User: The target is a DUF985 domain-containing protein from Opitutae, possibly just one domain of it.

Target sequence: MKSAPLSPDTHAAEEVARLLDLAPLEQEGGFFRRSAEAATILPGSARRAYSVIYFLITPAGFSAMHKLETDEVWNFHCGDTLESLRLAPGGVGKVVTLGLDLAAGETPQDVVAAGVWQGTRLRAGGRWALVSCVVAPEFRWSEFTLGDRRELTAAYPGFASEILGLTR

Starting minibinder: DDLFDALLKFLEKNAGDDLDLYEMLKMFQKMKRFLEERLEKDGSAETKAMLEKFEEFMDQYFDKNGSKFDFKDFIDFFR

Backbone model:
């Protein structure tokens, strides 16, 4: 049996999802799975030190603008380039490029601090990208805030087009 | 239960048939914001307890049920 490292040139997104046992994100596109969680419990708490997902981003979807009350670490594994919008308090924003082409300024790892709005999608023309995301302490839906297009555009008018592409 | 009834009315007003994940998250965020604003105004132990219970619901419900919402699950959790 012939094998090849994962890449968009060798594997379709559906094939990657099958190999990693990822589930489709209904109505959002892409695939994900909770892949790990800490055995370590934080002192004075019932809360695990972290949680991890695989996230396979495809052209059919994106990680919508949201913020967490905790830090999130993005680890790029393989695939086509991702663009990640970061909107910090005070109207400050930037785009981080996730990928493996270090010479082109792409980074394979990036930390989104608690309270920073974030959204991520494939760069135009991309086929898929595989990442893992670590949230520390462990992810909780009550600590997740989905961004509203109108509110974000009002607060960050210089990023209106990026926000439009990362909200529903 | 005055506060619970207010949450149910909010849910009925804002919920639709077959909500997707984004619609459910938006609805739950509005409910959480309602409770937070009320807590800022009244500072009551009752409002604080309801907010904490609602946050527990969010954490447990989405972890186990994914993107599907059912009014009965909400009512049963809070009874």
């Amino acid at each position: 049996m012939k094998s090849a490292p994962l890449s968009p040139d060798t594997h379709a997104a559906e094939e990657v999802a099958r190999l990693l046992d990822l589930a489709p994100l209904e109505q959002e596109g892409g695939f994900f799975r909770r892949s790990a969680e800490a055995a370590t419990i934080l002192p004075g708490s019932a809360r695990r030190a972290y949680s991890v997902i695989y996230f396979l981003i495809t052209p059919a979807g994106f990680s919508a603008m949201h913020k967490l009350e905790t830090d999130e670490v993005w680890n790029f594994h393989c695939g086509d380039t991702l663009e990640s919008l970061r909107l910090a308090p005070g109207g400050v924003g930037k785009v981080v490029t996730l990928g493996l082409d270090l010479a082109a300024g792409e980074t394979p790892q990036d930390v989104v601090a608690a309270g920073v709005w974030q959204g991520t999608r494939l760069r135009a023309g991309g086929r898929w990208a595989l990442v893992s995301c670590v949230v520390a302490p462990e992810f909780r839906w009550s600590e997740f805030t989905l961004g509203d297009r109108r509110e974000l555009t009002a607060a960050y008018p210089g990023f209106a087009s990026e926000i439009l592409g990362l909200t529903r | 239960d005055d506060l619970f009834d207010a949450l149910l009315k909010f849910l009925e007003k804002n919920a639709g048939d077959d909500l997707d994940l984004y619609e459910m998250l938006k609805m739950f965020q509005k409910m959480k914001r309602f409770l937070e604003e009320r807590l800022e105004k009244d500072g009551s132990a009752e409002t604080k307890a309801m907010l904490e219970k609602f946050e527990e619901f969010m954490d447990q419900y989405f972890d186990k049920n994914g993107s599907k919402f059912d009014f009965k699950d909400f009512i049963d959790f809070f009874r």

All structures here are modelled, and the effects on binding are computed from them rather than measured.

The first round edits the binder with p.Leu21Val, p.Gln60Glu and p.Asn65Gly. What happens?

Reply: Predicted affinity is about the same, so the starting design remains the current lead. Leu21 in helix 2 only grazes target Glu28, and the shorter valine loses that touch. Positions 60 and 65 lack lasting target contact either way.

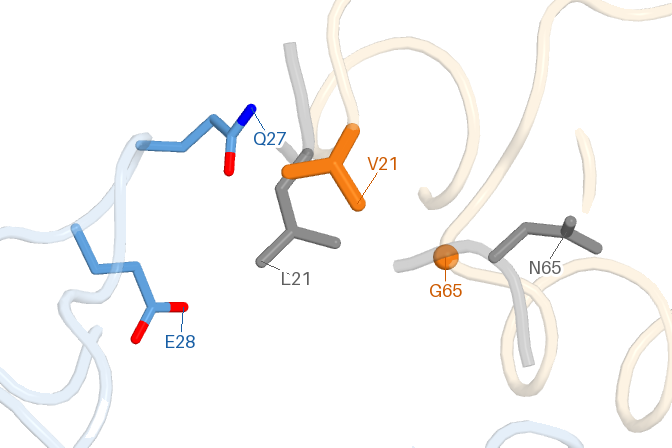
Edits p.Leu21Val and p.Asn65Gly with target Gln27 and Glu28, showing old side chains in gray, new ones in orange and target residues in blue. Only one of the repeated predictions is pictured each time, with dashes for its possible hydrogen bonds; the description keeps to bonds found in a majority of the models.

User: What about p.Asp63Glu?

Reply: Predicted binding holds level, and the edit is dropped. Asp63 in helix 3 brushes target Arg34 and Trp141, while glutamate makes no stable contact, suggesting that those touches matter little.

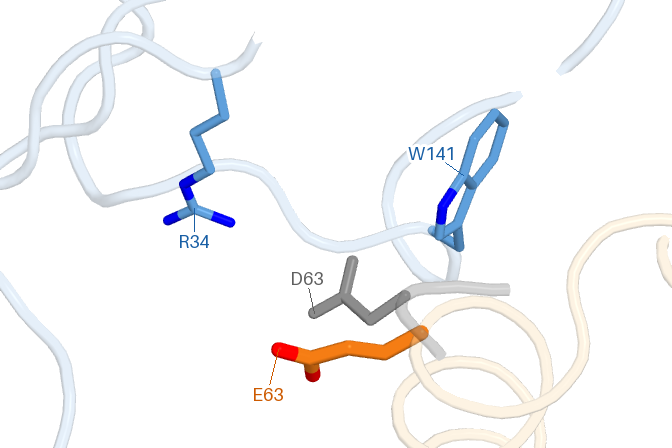
Edit p.Asp63Glu with target Arg34 and Trp141.

User: And p.Met58Glu?

Reply: The current lead stays, as predicted affinity hardly moves. Both side chains rest against target Ser142, so this helix 3 position seems to tolerate a charge. Binder Lys32 loses its salt bridge to target Glu69, with no evident net cost.

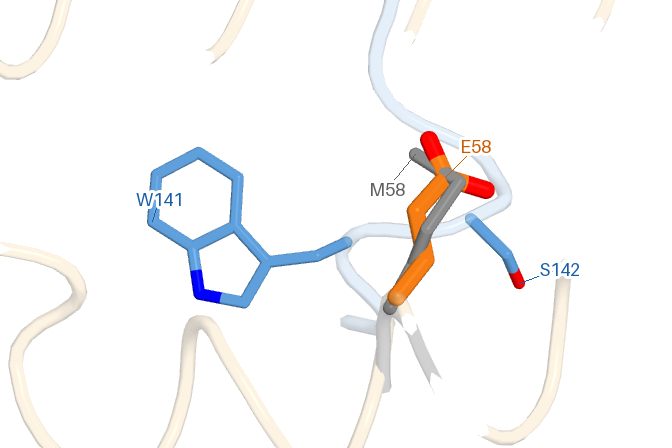
Edit p.Met58Glu with target Trp141 and Ser142.

User: How do p.Asp20Leu, p.Gln29Met and p.Arg33His fare together?

Reply: Predicted affinity falls sharply, and they are rejected. In the current lead, loop residue Asp20 lies against target Gln27. From helix 2, Gln29 contacts target Thr145 and Leu146, hydrogen bonding to the latter's backbone, and Arg33 pairs with target Glu151. Losing polar partners could explain the fall, but the variant cannot be placed reliably on the target, so its contacts are unknown.

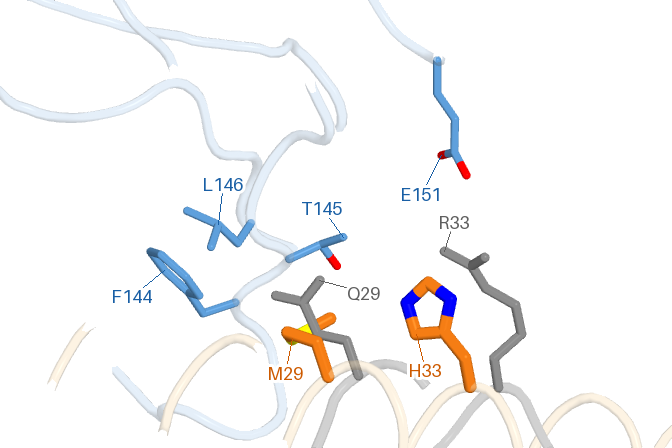
Edits p.Gln29Met and p.Arg33His with target Phe144, Thr145, Leu146 and Glu151.

User: What does p.Lys26Arg do?

Reply: It makes little difference to predicted binding and is not kept. Arginine preserves this helix 2 position's contact with target Leu146 and adds a hydrogen bond to the backbone of target Gly147, perhaps doing little more than replacing a bond to water.

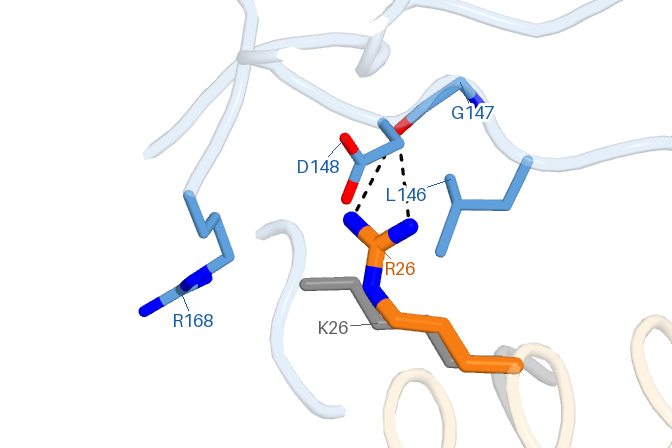
Edit p.Lys26Arg with target Leu146, Gly147, Asp148 and Arg168.

User: Next are p.Asp20Glu, p.Tyr22Phe and p.Asp59Ala.

Reply: This is a far poorer predicted binder, and it is discarded. In the current lead, Tyr22 in helix 2 touches target Glu28, Ala64, Leu146 and Arg168. Asp59 in helix 3 lies against target Arg140 and hydrogen bonds to target Ser142 and the backbone at Trp141 and Ser142. Alanine's side chain cannot make those bonds, a plausible cause, but with Asp20 also changed and no trustworthy model of the complex, blame is uncertain.

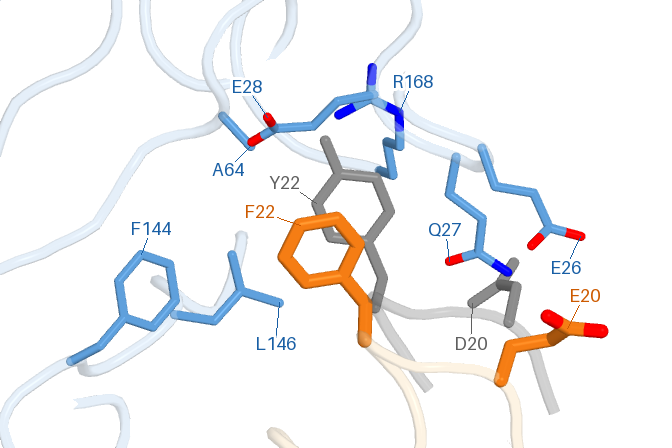
Edits p.Tyr22Phe and p.Asp20Glu with target residues including Gln27, Glu28, Leu146 and Arg168.

User: What follows from p.Leu25Ala, p.Arg33Lys and p.Met58Gln?

Reply: They are predicted to weaken binding and are left behind. Leu25 in helix 2 nestles against target Trp141 and Phe144, whereas alanine only skims Phe144, probably leaving that aromatic patch poorly covered. The binder's salt bridges from positions 33 and 32 also disappear, while Gln58 still meets target Ser142.

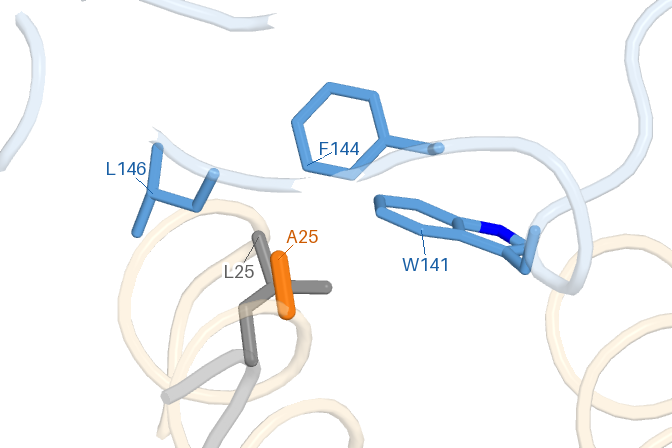
Edit p.Leu25Ala with target Trp141, Phe144 and Leu146.

User: And p.Asp20Glu, p.Leu21Thr and p.Arg33Glu?

Reply: The variant is predicted to bind worse, so the current lead stands. Glu20 keeps the contact with target Gln27, and Thr21 grazes that residue instead of Glu28. Reversing the charge at 33 removes the bridge to target Glu151 and may be unfavorable near this acid, though its effect is not isolated.

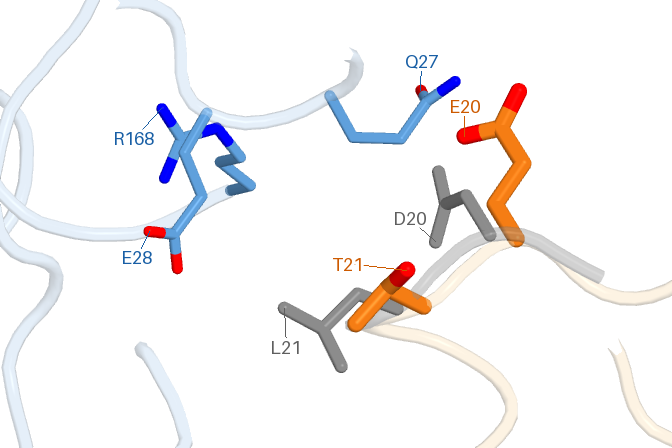
Edits p.Asp20Glu and p.Leu21Thr with target Gln27, Glu28 and Arg168.

User: How about p.Leu25Met, p.Lys26Phe and p.Glu55Lys?

Reply: Predicted affinity rises, making this the current lead. Flexible Met25 keeps target Trp141 and Phe144 and also reaches Leu146. Phe26 spreads from target Leu146 across Gly147 and Asp148, while Lys55 in helix 3 meets target Ser142 as glutamate did. Broader nonpolar coverage may explain the gain, though no edit can be credited alone. Binder Leu21 gains a backbone hydrogen bond to target Gln27, and Arg33 loses its bridge, which therefore looks dispensable.

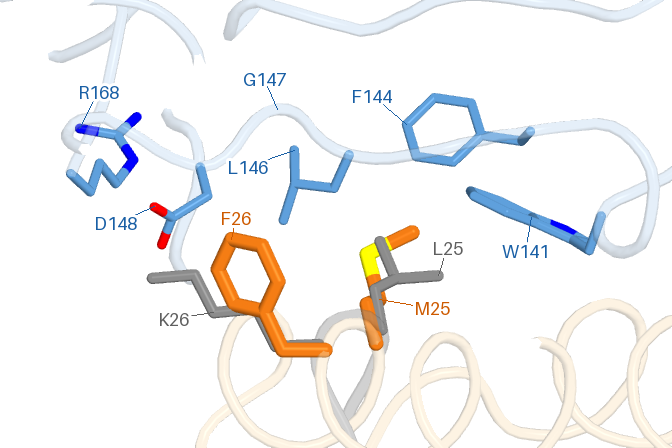
Edits p.Leu25Met and p.Lys26Phe with target residues including Trp141, Phe144, Leu146, Gly147 and Asp148.

User: What does p.Gln29Lys do to that design?

Reply: It is predicted to weaken binding and is rejected. Lysine retains the contact with target Thr145 and the hydrogen bond to the Leu146 backbone, and both it and binder Arg33 form salt bridges with target Glu151. However, it no longer fits snugly against Leu146, and that fit may be worth more than the charge pairs.

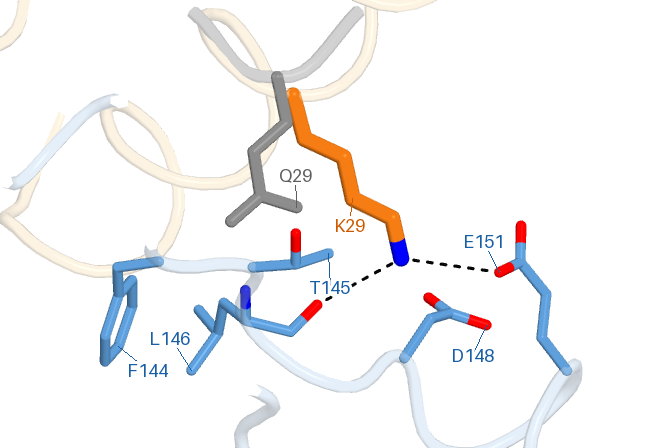
Edit p.Gln29Lys with target residues including Thr145, Leu146 and Glu151.

User: What about p.Tyr22Arg, p.Met27Leu and p.Ile75Thr?

Reply: Together they give a better predicted binder, which becomes the current lead. The contacts do not explain why. Arg22 keeps target Leu146 but gives up tyrosine's contacts with Ala64 and Arg168, including a hydrogen bond to the latter. Binder Leu21 loses its hydrogen bond too, and binder Glu36 sits near the like-charged target Glu69. Positions 27 and 75 stay off the interface.

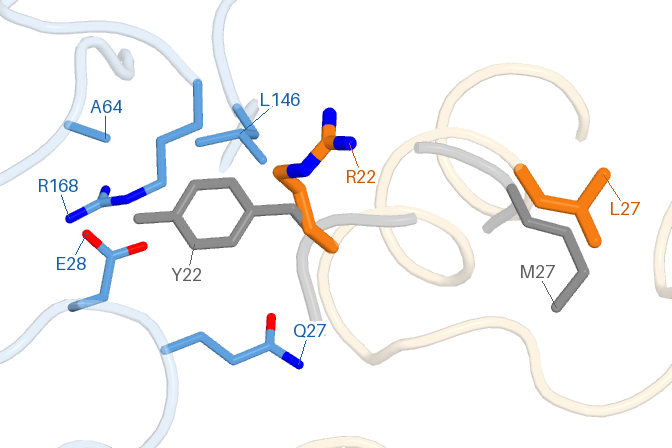
Edits p.Tyr22Arg and p.Met27Leu with target Gln27, Glu28, Ala64, Leu146 and Arg168.

User: And p.Leu11Ile, p.Met24Leu and p.Phe69Leu?

Reply: Predicted affinity falls, so none is kept. These positions, in helix 1, helix 2 and a loop, have no lasting target contact before or after, and binder Arg22 even gains contact with target Arg168. Altered packing within the binder is a possible cause.

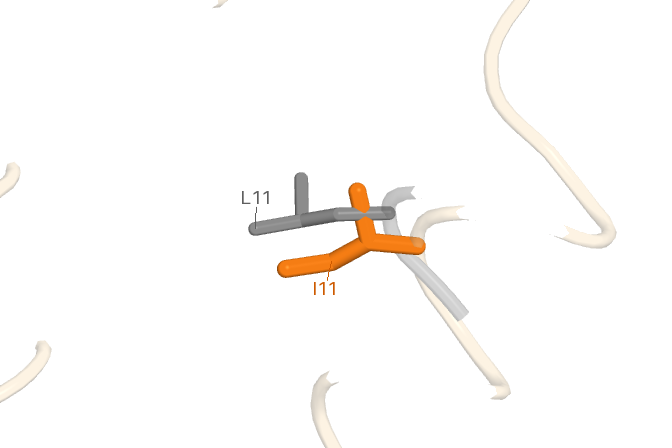
Edit p.Leu11Ile, with no target residue near enough to show.

User: How do p.Gln29Met, p.Phe62Met and p.Asp63Asn turn out?

Reply: The design is predicted to bind much worse and is discarded. Met29 still lies against target Thr145 and Leu146, but its side chain cannot make glutamine's backbone hydrogen bond. Met62 in helix 3 meets target Trp141 without phenylalanine's aromatic ring, and position 63 still just brushes it. Binder Met25 also loses target Leu146, and Phe26 loses Gly147. Both rounds with p.Gln29Met show large predicted losses, which implicates the missing hydrogen bond without proving it.

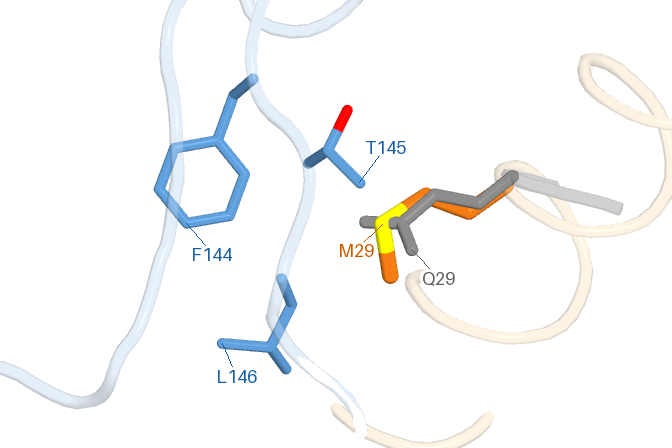
Edit p.Gln29Met with target Phe144, Thr145 and Leu146.

User: What comes of p.Leu21Phe, p.Phe26Asn and p.Glu36Ile?

Reply: Predicted binding is roughly unchanged, and the current lead is retained. Asn26 only skims target Leu146, giving up the ring's broad contact, and binder Met25 loses Leu146. Meanwhile, Phe21 reaches target Trp141, and Ile36 removes the like charge near target Glu69. Gains and losses may cancel.

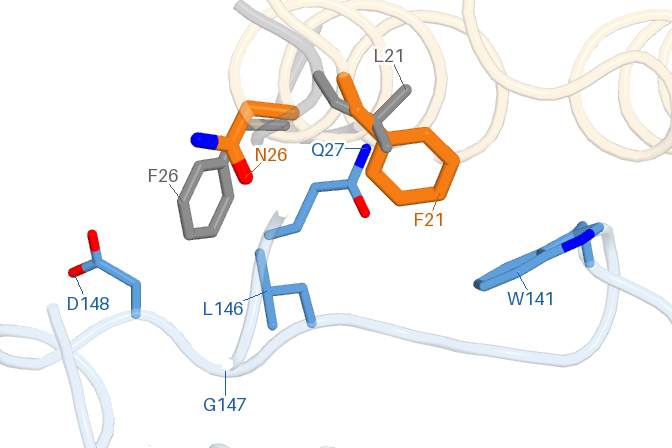
Edits p.Phe26Asn and p.Leu21Phe with target Gln27, Trp141, Leu146, Gly147 and Asp148.

User: And p.Glu56Asp?

Reply: Predicted affinity stays level, so it is not adopted. Neither acid at this helix 3 position engages the target. Binder Asp59 gains a salt bridge to target Arg140, with no clear benefit.

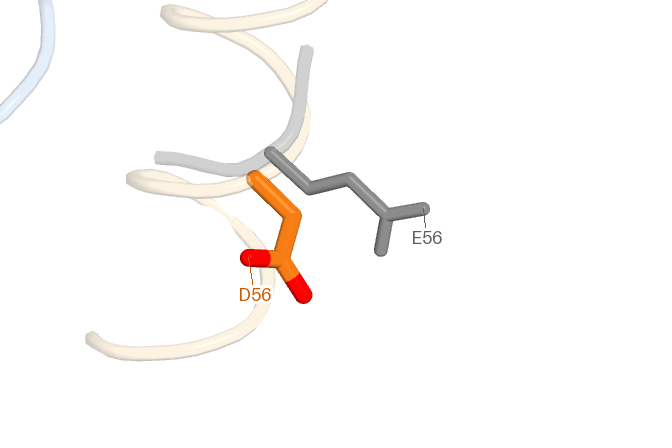
Edit p.Glu56Asp, with no target residue within drawing range.

User: What does p.Phe71Ile do?

Reply: It is predicted to strengthen binding and joins the current lead. Neither residue at this helix 4 position holds contact with the target, so the interface offers no explanation. The smaller side chain might let the binder's helices settle differently.

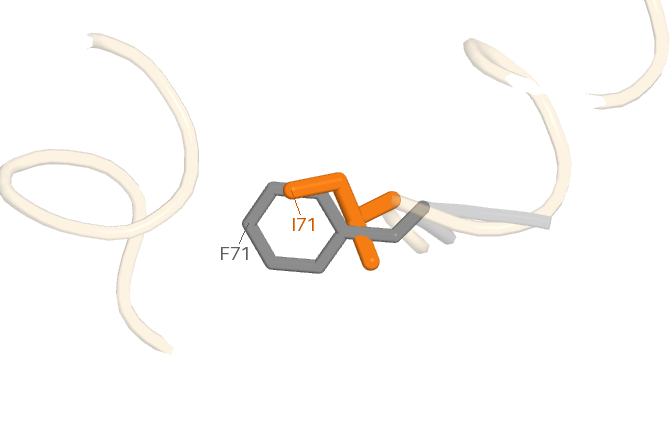
Edit p.Phe71Ile, with no target residue close by.

User: How about p.Leu11Ile, p.Tyr61Phe and p.Lys72Asp?

Reply: The result is a poorer predicted binder, and the current lead stays. All three positions are off the interface before and after, leaving the cause unclear. Both rounds with p.Leu11Ile lose ground, perhaps because isoleucine suits a helix less well, but it never appears alone.

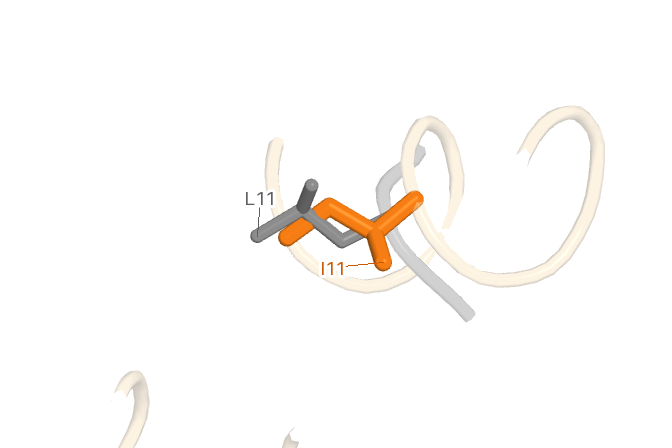
Edit p.Leu11Ile, with no target residue near enough to draw.

User: Which design is best overall?

Reply: The one carrying p.Tyr22Arg, p.Leu25Met, p.Lys26Phe, p.Met27Leu, p.Glu55Lys, p.Phe71Ile and p.Ile75Thr. It is predicted to bind far better than the start, with a confidently modelled interface.

Its sequence: DDLFDALLKFLEKNAGDDLDLREMMFLFQKMKRFLEERLEKDGSAETKAMLEKFKEFMDQYFDKNGSKFDIKDFTDFFR

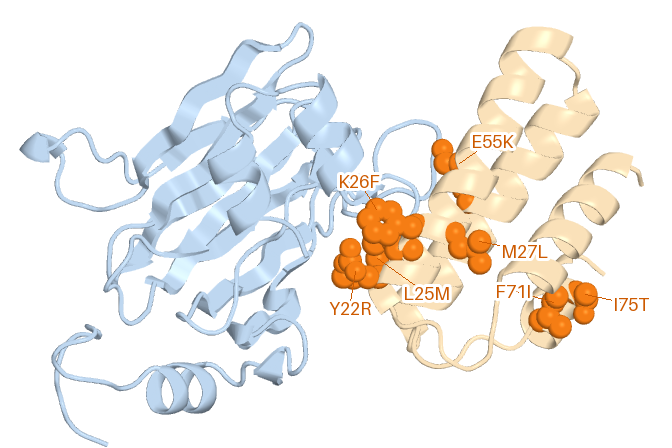
The final complex, with the target pale blue, the binder pale orange and side chains that differ from the start as orange spheres.

User: What does this target want from a binder?

Reply: The predictions favor helices 2 and 3 covering the target from Arg140 to Asp148. Binder position 25 suits a sizeable nonpolar residue, such as methionine, against target Trp141, Phe144 and Leu146. Arg22 and Phe26 also cover target Leu146, although neither is shown to be essential, and Phe62 lies against target Trp141.

Polar residues grip the target's backbone. Gln29 has the clearest support, combining a close fit with a hydrogen bond at target Leu146. Asp59 bonds to target Trp141 and Ser142, and Lys32 bonds to Ser142 while pairing with target Glu69. Position 58 accepts methionine or glutamate, and away from the interface, isoleucine is favored over phenylalanine at 71.

Avoid lysine at 29. On evidence from combined edits, be wary of methionine there, alanine at 25 or 59, glutamate at 33 and isoleucine at 11. An extra salt bridge or hydrogen bond does not reliably raise predicted affinity, especially at the expense of a close fit against target Leu146.